# A nanobody against a BlaI/MecI/CopY family regulator

The target is a BlaI/MecI/CopY family transcriptional regulator from Bacillota.

Target sequence: MEKMTDVELQIMDCIWSIGTDVSPSQVLTLLNECFQRGWTLQTLSTYMLRMAGKGYLTYQRKGRVSVYHPLITKDAYFEQTAVDYSKIWGKGVLKRMAAALIKENELSKDDIQDLKDYLDEFDSMGH

Starting nanobody, numbered sequentially along the chain: EVQLVESGGGVVQPGGSLRLSCVASRINLRRYDMAWYRQTPGNQRDWLATINRDGNIFYADSVKGRFTVSRDNAKNTVYLQMNSLRPEDTALYYCRDNNRGYWGQGTLVTVSS

Modelled complex:
Amino acid sequence: MEKMTDVELQIMDCIWSIGTDVSPSQVLTLLNECFQRGWTLQTLSTYMLRMAGKGYLTYQRKGRVSVYHPLITKDAYFEQTAVDYSKIWGKGVLKRMAAALIKENELSKDDIQDLKDYLDEFDSMGH
Amino acid sequence: EVQLVESGGGVVQPGGSLRLSCVASRINLRRYDMAWYRQTPGNQRDWLATINRDGNIFYADSVKGRFTVSRDNAKNTVYLQMNSLRPEDTALYYCRDNNRGYWGQGTLVTVSS
């Protein structure tokens, strides 16, 4: 999958925060609140239509507005990104990323415990 | 696999309050972004609110100031506190796992005199 640009990822993050059945006006509200963009609805709608052409979204007309649906989930996108990085940096990439974040105080004790719990749950599910 | 069960719906007078619950099974809610929607017959589901796994909260303009979303990770539950209810809030209310796309079955809220 082609990587999203920073702008596309900001738009997709707003779409993923809403979920599905997404209108450009809802996205505009979140985009302005979260990323301080001064876009018009027309500018955003143009981006979203282009993103549909790239396969990130599908849409249908509902009267005078378009309703969009993401074609990839947030988790699926980031999981594929992690897999792509592991092909470049090897399977040790997770340990190296965790170590770097700990060194920079970007992981709390609660974050570390949550990761441990997640891994334990995965093992208990027969993986 | 994942099961989301909403509860707390019922009949309430205008101006009243209700608290909806969404209990999850087979996932740890702390790791997922959860949303509330509502739907009236013949219409699209309307997004109401999202609570992200990192604690960020977003509301649709139509409910901002009246509805509050929260989560209790120990009970694996997301809540929607609905205050100052209006007849227009009558709908079937759903919770959704926004990361994987799972929906609950819904709980009915009726606001009438």

Every structure here is computed rather than measured, as is every gain, loss or tie.

## CDR2 and its CDR1 neighbours

The first candidate pairs L29→V in CDR1 with N52→K in CDR2, which together are predicted to enhance affinity. N52 only grazes target S17, whereas the longer, charged lysine hydrogen-bonds to it and forms a salt bridge with target D13, though it also comes near the like charge of target K74. Position 29 has no steady contact either way, so the lysine is the likelier contributor. Both mutations carry forward, and this design becomes the incumbent, the best so far.

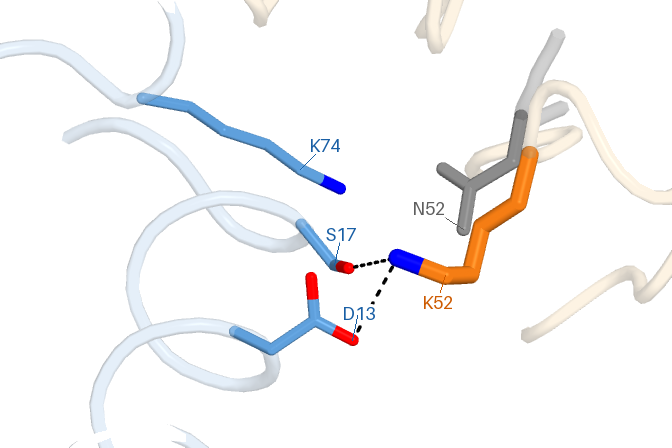
N52→K beside target D13, S17 and K74, with the old side chain gray, the new one orange and target residues blue. Dashes in these pictures mark polar contacts in a single prediction; the discussion ignores those that don't recur across predictions.

With Y32→H in CDR1 and F58→L in CDR2, the modelled interface is less stable. Position 32 skims target D75 as either residue, and leucine rests against target L30 and C34 just as phenylalanine does. Elsewhere, binder K52 and W47 lose their hydrogen bonds to target S17, but the mutated sites themselves offer little explanation. The incumbent stays.

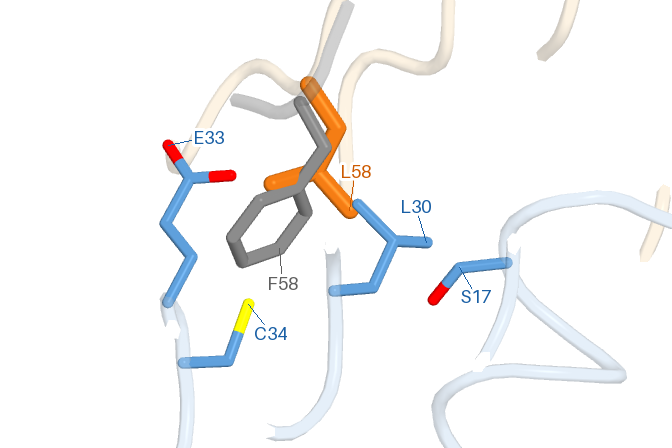
F58→L with target S17, L30, E33 and C34.

R30→I in CDR1, combined with K52→R, is predicted to hurt binding. R30 makes salt bridges with target D114 and D117, and the uncharged isoleucine finds no lasting contact. Arginine at 52 keeps the bridge to target D13 but drops the hydrogen bond to S17. Either loss could matter, and neither mutation is kept.

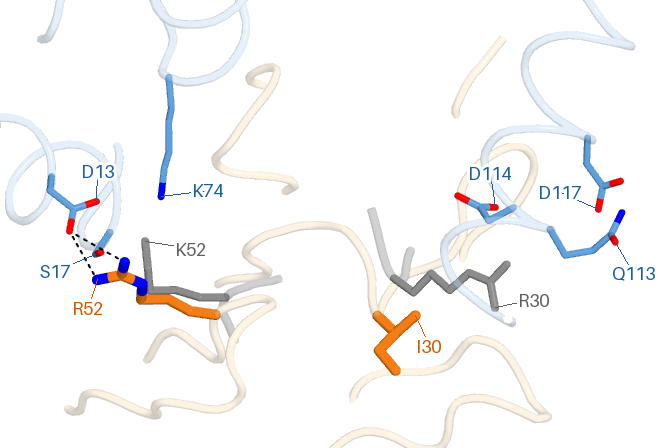
K52→R and R30→I with target D13, S17, K74, D114 and D117.

## The acidic patches at target D75 and D114

Once R30→A and the CDR3 mutation N99→D are in the sequence, predicted affinity is far lower. Alanine gives up the salt bridges to target D114 and D117. Aspartate at 99 still pairs with the target's backbone, at K74 and D75, but loses the packing and the additional hydrogen bond that asparagine makes with D75. An amide can donate to a carboxylate and another carboxylate cannot, so both changes plausibly cost something.

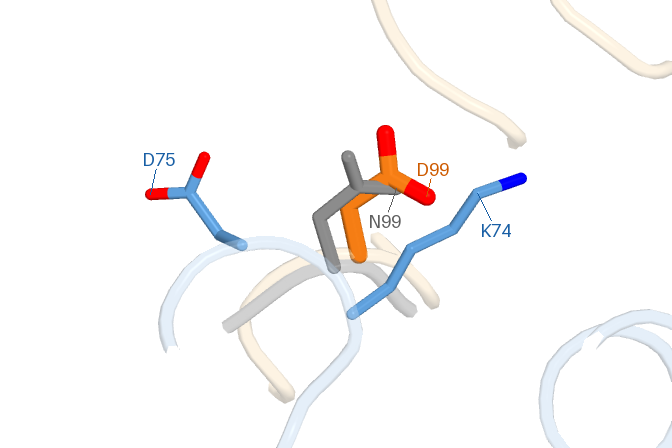
N99→D with target K74 and D75.

The CDR1 pair N28→L and R31→F is predicted to diminish affinity sharply. In the incumbent, N28 brushes target D114, while R31 lies against D114 and Y118 and forms salt bridges with D114 and E121. The candidate cannot be placed reliably on the target, so there are no new contacts to read. Greasy side chains may be a poor match for so charged a surface.

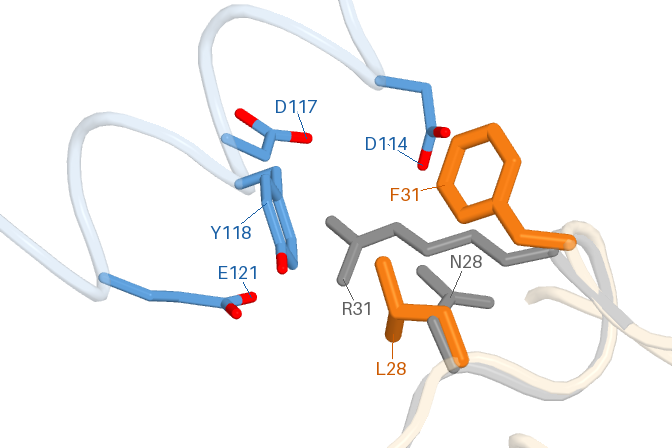
R31→F and N28→L, laid onto the earlier design's pose, with target D114, D117, Y118 and E121.

After R31→Q and the CDR3 mutation R96→I, the computed interface is much less stable. Glutamine stays polar but lacks the charge behind the salt bridges of R31, and isoleucine replaces an arginine that only lightly meets the target loop at G19 and T20. No trustworthy binding mode emerges, and the blame cannot be divided.

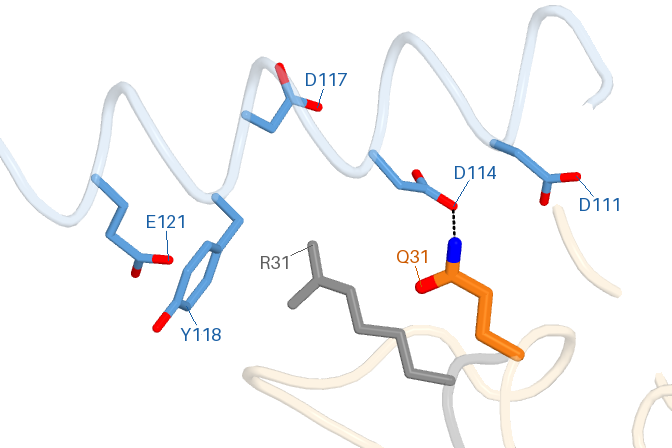
R31→Q with target D111, D114, D117, Y118 and E121.

R31→N with R96→L is expected to hurt binding badly. Asparagine has even less reach than glutamine toward target D114 and E121, leucine again makes position 96 hydrophobic, and the placement is again uncertain. The light contacts of R96 hardly explain such a drop, though it could be supporting the shape of CDR3.

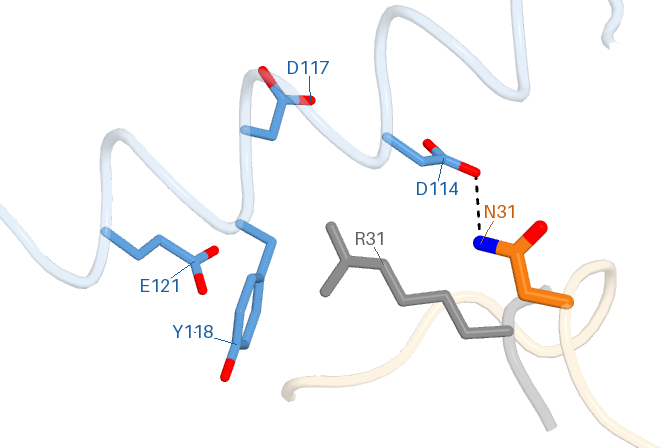
R31→N with target D114, D117, Y118 and E121.

## Around target S17

With T50→N in CDR2 and R100→Y in CDR3, predicted affinity falls a long way. T50 sits against target S17 and hydrogen-bonds to its backbone, while R100 leans on target D75. Asparagine changes the geometry of the first contact, and tyrosine removes a positive charge beside an acid. Either might be responsible, as the candidate has no dependable position on the target.

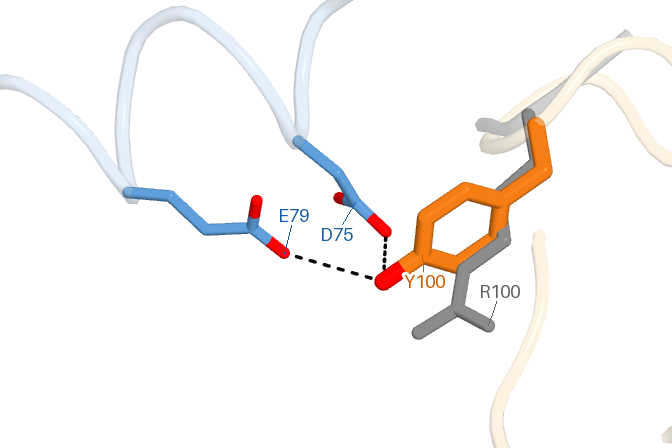
R100→Y with target D75 and E79.

T50→I together with R96→T is predicted to weaken affinity severely. Isoleucine keeps threonine's branching but lacks the hydroxyl for bonding to the backbone of target S17, and threonine at 96 is much shorter than the arginine beside target G19 and T20. The complex is again too uncertain to inspect.

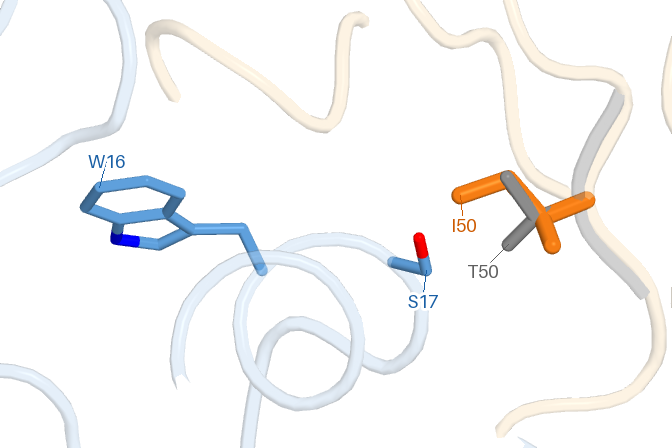
T50→I, laid onto the earlier design's pose, with target W16 and S17.

When T50→I is paired with N98→T in CDR3, the modelled interface is far less stable. This time the contacts can be read. Both new side chains rest on target S17, but the hydrogen bonds from T50 to the S17 backbone and from N98 to the W16 and S17 backbone are gone. These residues lie near the end of a target helix, where carbonyls often lack partners, so I infer that packing is a poor substitute for a well-placed donor. The incumbent is still the first candidate.

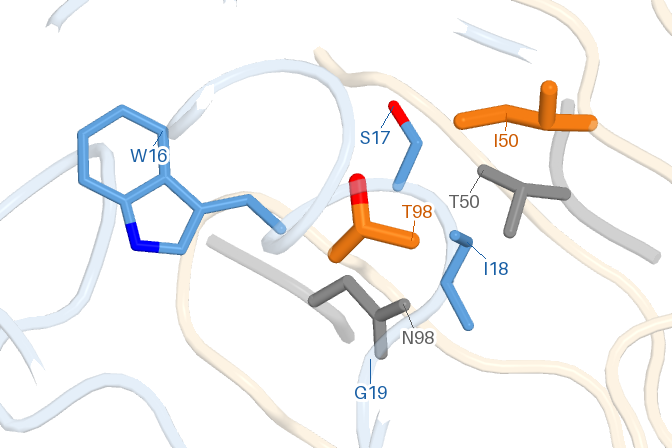
N98→T and T50→I with target W16, S17, I18 and G19.

## CDR1 and the charges around it

R31→E, alongside R53→S in CDR2, is predicted to help binding. The contacts do not explain this. Glutamate surrenders the salt bridges to target D114 and E121 and the packing on Y118, and sets a negative charge near D114. Serine loses only a glancing contact with target D111. Whichever mutation is responsible, R31 is evidently dispensable in this combination, so its lost salt bridges are not a sufficient account of the earlier drops. Both mutations join the new incumbent.

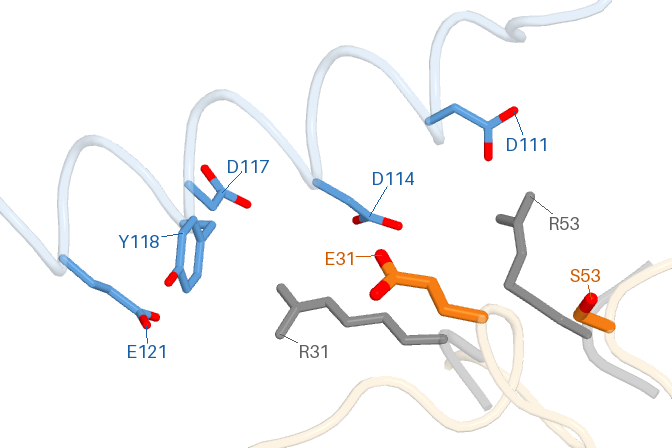
R31→E and R53→S with target D111, D114, D117, Y118 and E121.

Once D33→G in CDR1 and N98→V are added, expected affinity is much lower. Binder D33 lies near the like charge of target D13 but forms a salt bridge with target K74, and glycine has no steady contact. Valine touches target W16 but has no side-chain donor to replace the hydrogen bonds of N98. Binder K52 also loses its bond to target S17, suggesting that these polar residues work as a network. The incumbent holds.

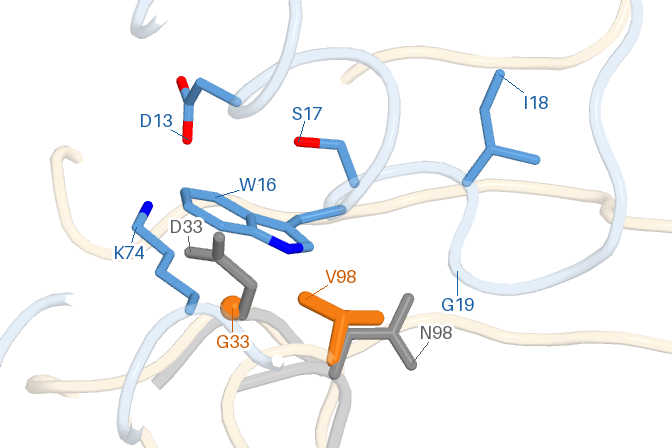
N98→V and D33→G with target D13, W16, S17, I18, G19 and K74.

Y32→L with D33→S is predicted to diminish affinity greatly. Leucine, like tyrosine, only skims target D75. Serine loses the salt bridge to target K74 and scarcely reaches S17, and binder K52 again lets go of S17. Since this happens with both replacements of D33, the aspartate may help position K52 among the target's charges, although neither replacement is tested alone.

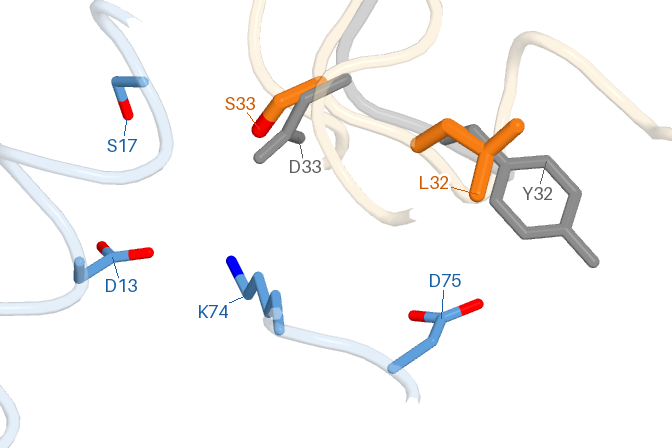
D33→S and Y32→L with target D13, S17, K74 and D75.

After R30→P and Y32→W, the computed interface is far less stable. In this incumbent, R30 lies against target D110 and forms salt bridges with D111 and D114. Proline keeps none of that and may also constrain the loop. Tryptophan gains packing against target D75, but the pair is still a heavy loss.

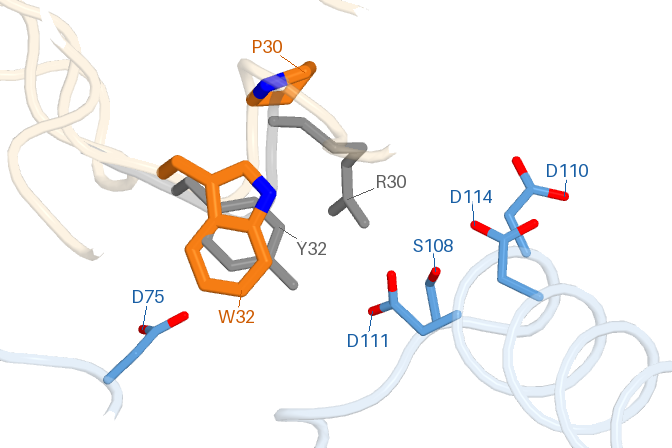
R30→P and Y32→W with target D75, S108, D110, D111 and D114.

## CDR3 and the flanking contacts

R30→N with N98→L is expected to hurt binding. Asparagine at 30 is polar but short and neutral, and loses hold of the target's acidic helix. Leucine at 98 settles on target S17 without the hydrogen bonds to the W16 and S17 backbone. Both losses echo earlier candidates, and the incumbent stands.

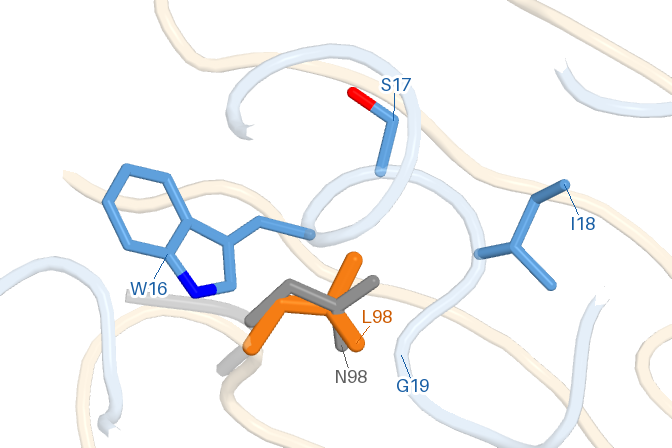
N98→L with target W16, S17, I18 and G19.

With E31→L and K52→L in place, predicted affinity is far lower. Leucine at 31 trades a like-charge approach to target D114 for packing, which looks harmless. Leucine at 52 gives up the salt bridge to target D13 and the hydrogen bond to S17, which it now just brushes. I suspect position 52 is the larger cost.

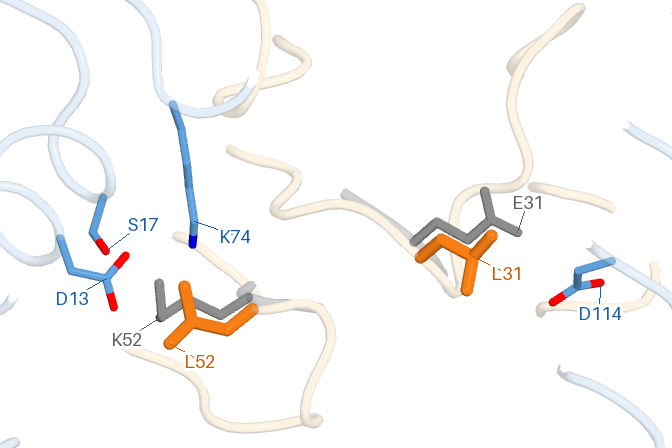
K52→L and E31→L with target D13, S17, K74 and D114.

N99→D with R100→K is predicted to diminish affinity. Lysine preserves the packing and salt bridge that R100 makes with target D75. Aspartate at 99 rests on target K74 and keeps the backbone pairing with D75, but loses the pairing with K74 and asparagine's other contacts with D75. That points to position 99, where an acid again faces an acid. Neither mutation is kept.

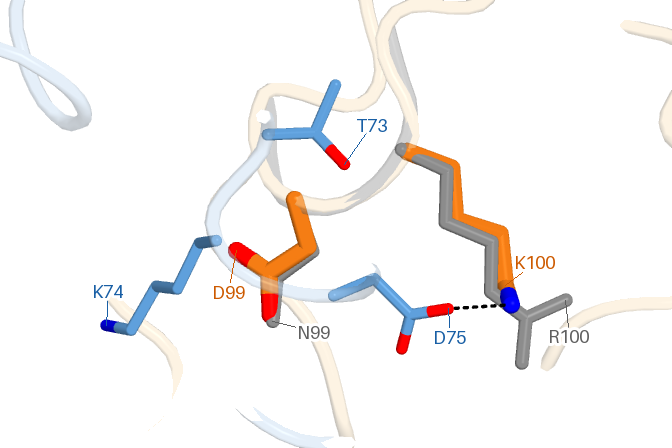
N99→D and R100→K with target T73, K74 and D75.

After N28→S and F58→L, the modelled interface is about as stable as before. Serine drops only a faint contact with target D114, and leucine again covers target L30 and C34. Binder W47 picks up contacts with target S17 and L30, and binder K64 regains a salt bridge with target E33, without net benefit. Leucine thus seems tolerable at 58, which casts some suspicion on Y32→H in the earlier pairing, though the background differs. The incumbent remains.

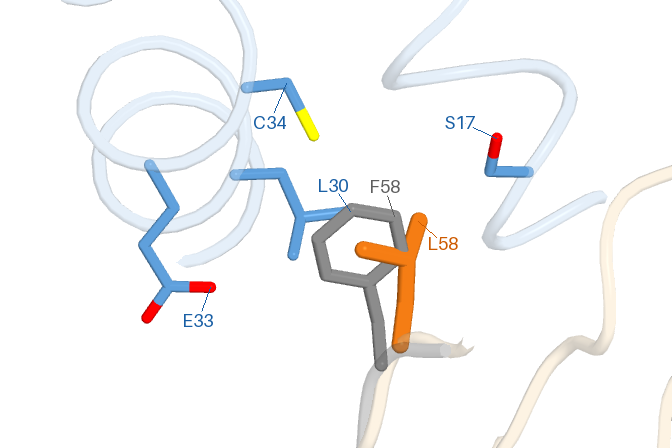
F58→L with target S17, L30, E33 and C34.

## What this target wants

The best design overall carries L29→V, R31→E, N52→K and R53→S. It is predicted to bind far better than the starting nanobody, and its modelled interface is well defined.

Final sequence: EVQLVESGGGVVQPGGSLRLSCVASRINVREYDMAWYRQTPGNQRDWLATIKSDGNIFYADSVKGRFTVSRDNAKNTVYLQMNSLRPEDTALYYCRDNNRGYWGQGTLVTVSS

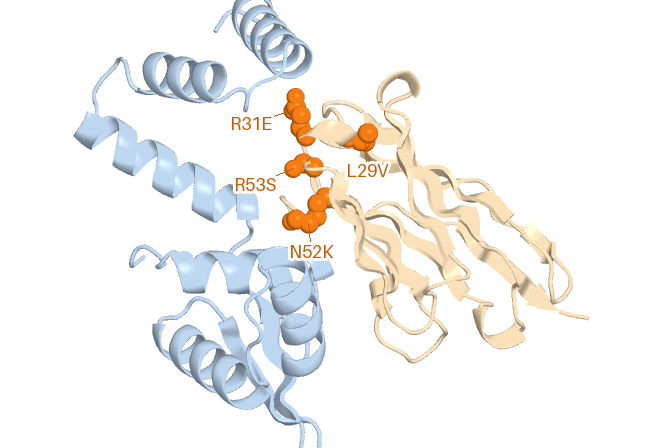
The whole final complex, with the target pale blue, the binder pale orange and the side chains that differ from the start as orange spheres.

Because the mutations come in pairs, single-position preferences are inferences. The predictions favor a polar core around target W16 and S17, with binder T50 and N98 hydrogen-bonding to the backbone. Beside it they favor lysine at 52, reaching target D13 and S17, and aspartate at 33, paired with target K74.

At the acidic patches, they favor arginine at binder 30 for target D111 and D114, and asparagine at 99 with a positive residue at 100 for target D75. Charge matching is not the whole story, since the best design has glutamate at 31 near target D114. R96, which bonds to the backbone of target G19 in the final model, and Y32 are best retained, as every candidate replacing either fares worse.

Binder 58 suits a hydrophobic side chain, phenylalanine or perhaps leucine, against target L30 and C34. Framework residues Y37, W47 and W103 cover target I18 and T20, but are never varied.

The predictions argue against removing the charge at binder 30 or 33, putting an acid at 99, or trading the hydrogen bonds at 50, 52 and 98 for hydrophobic packing.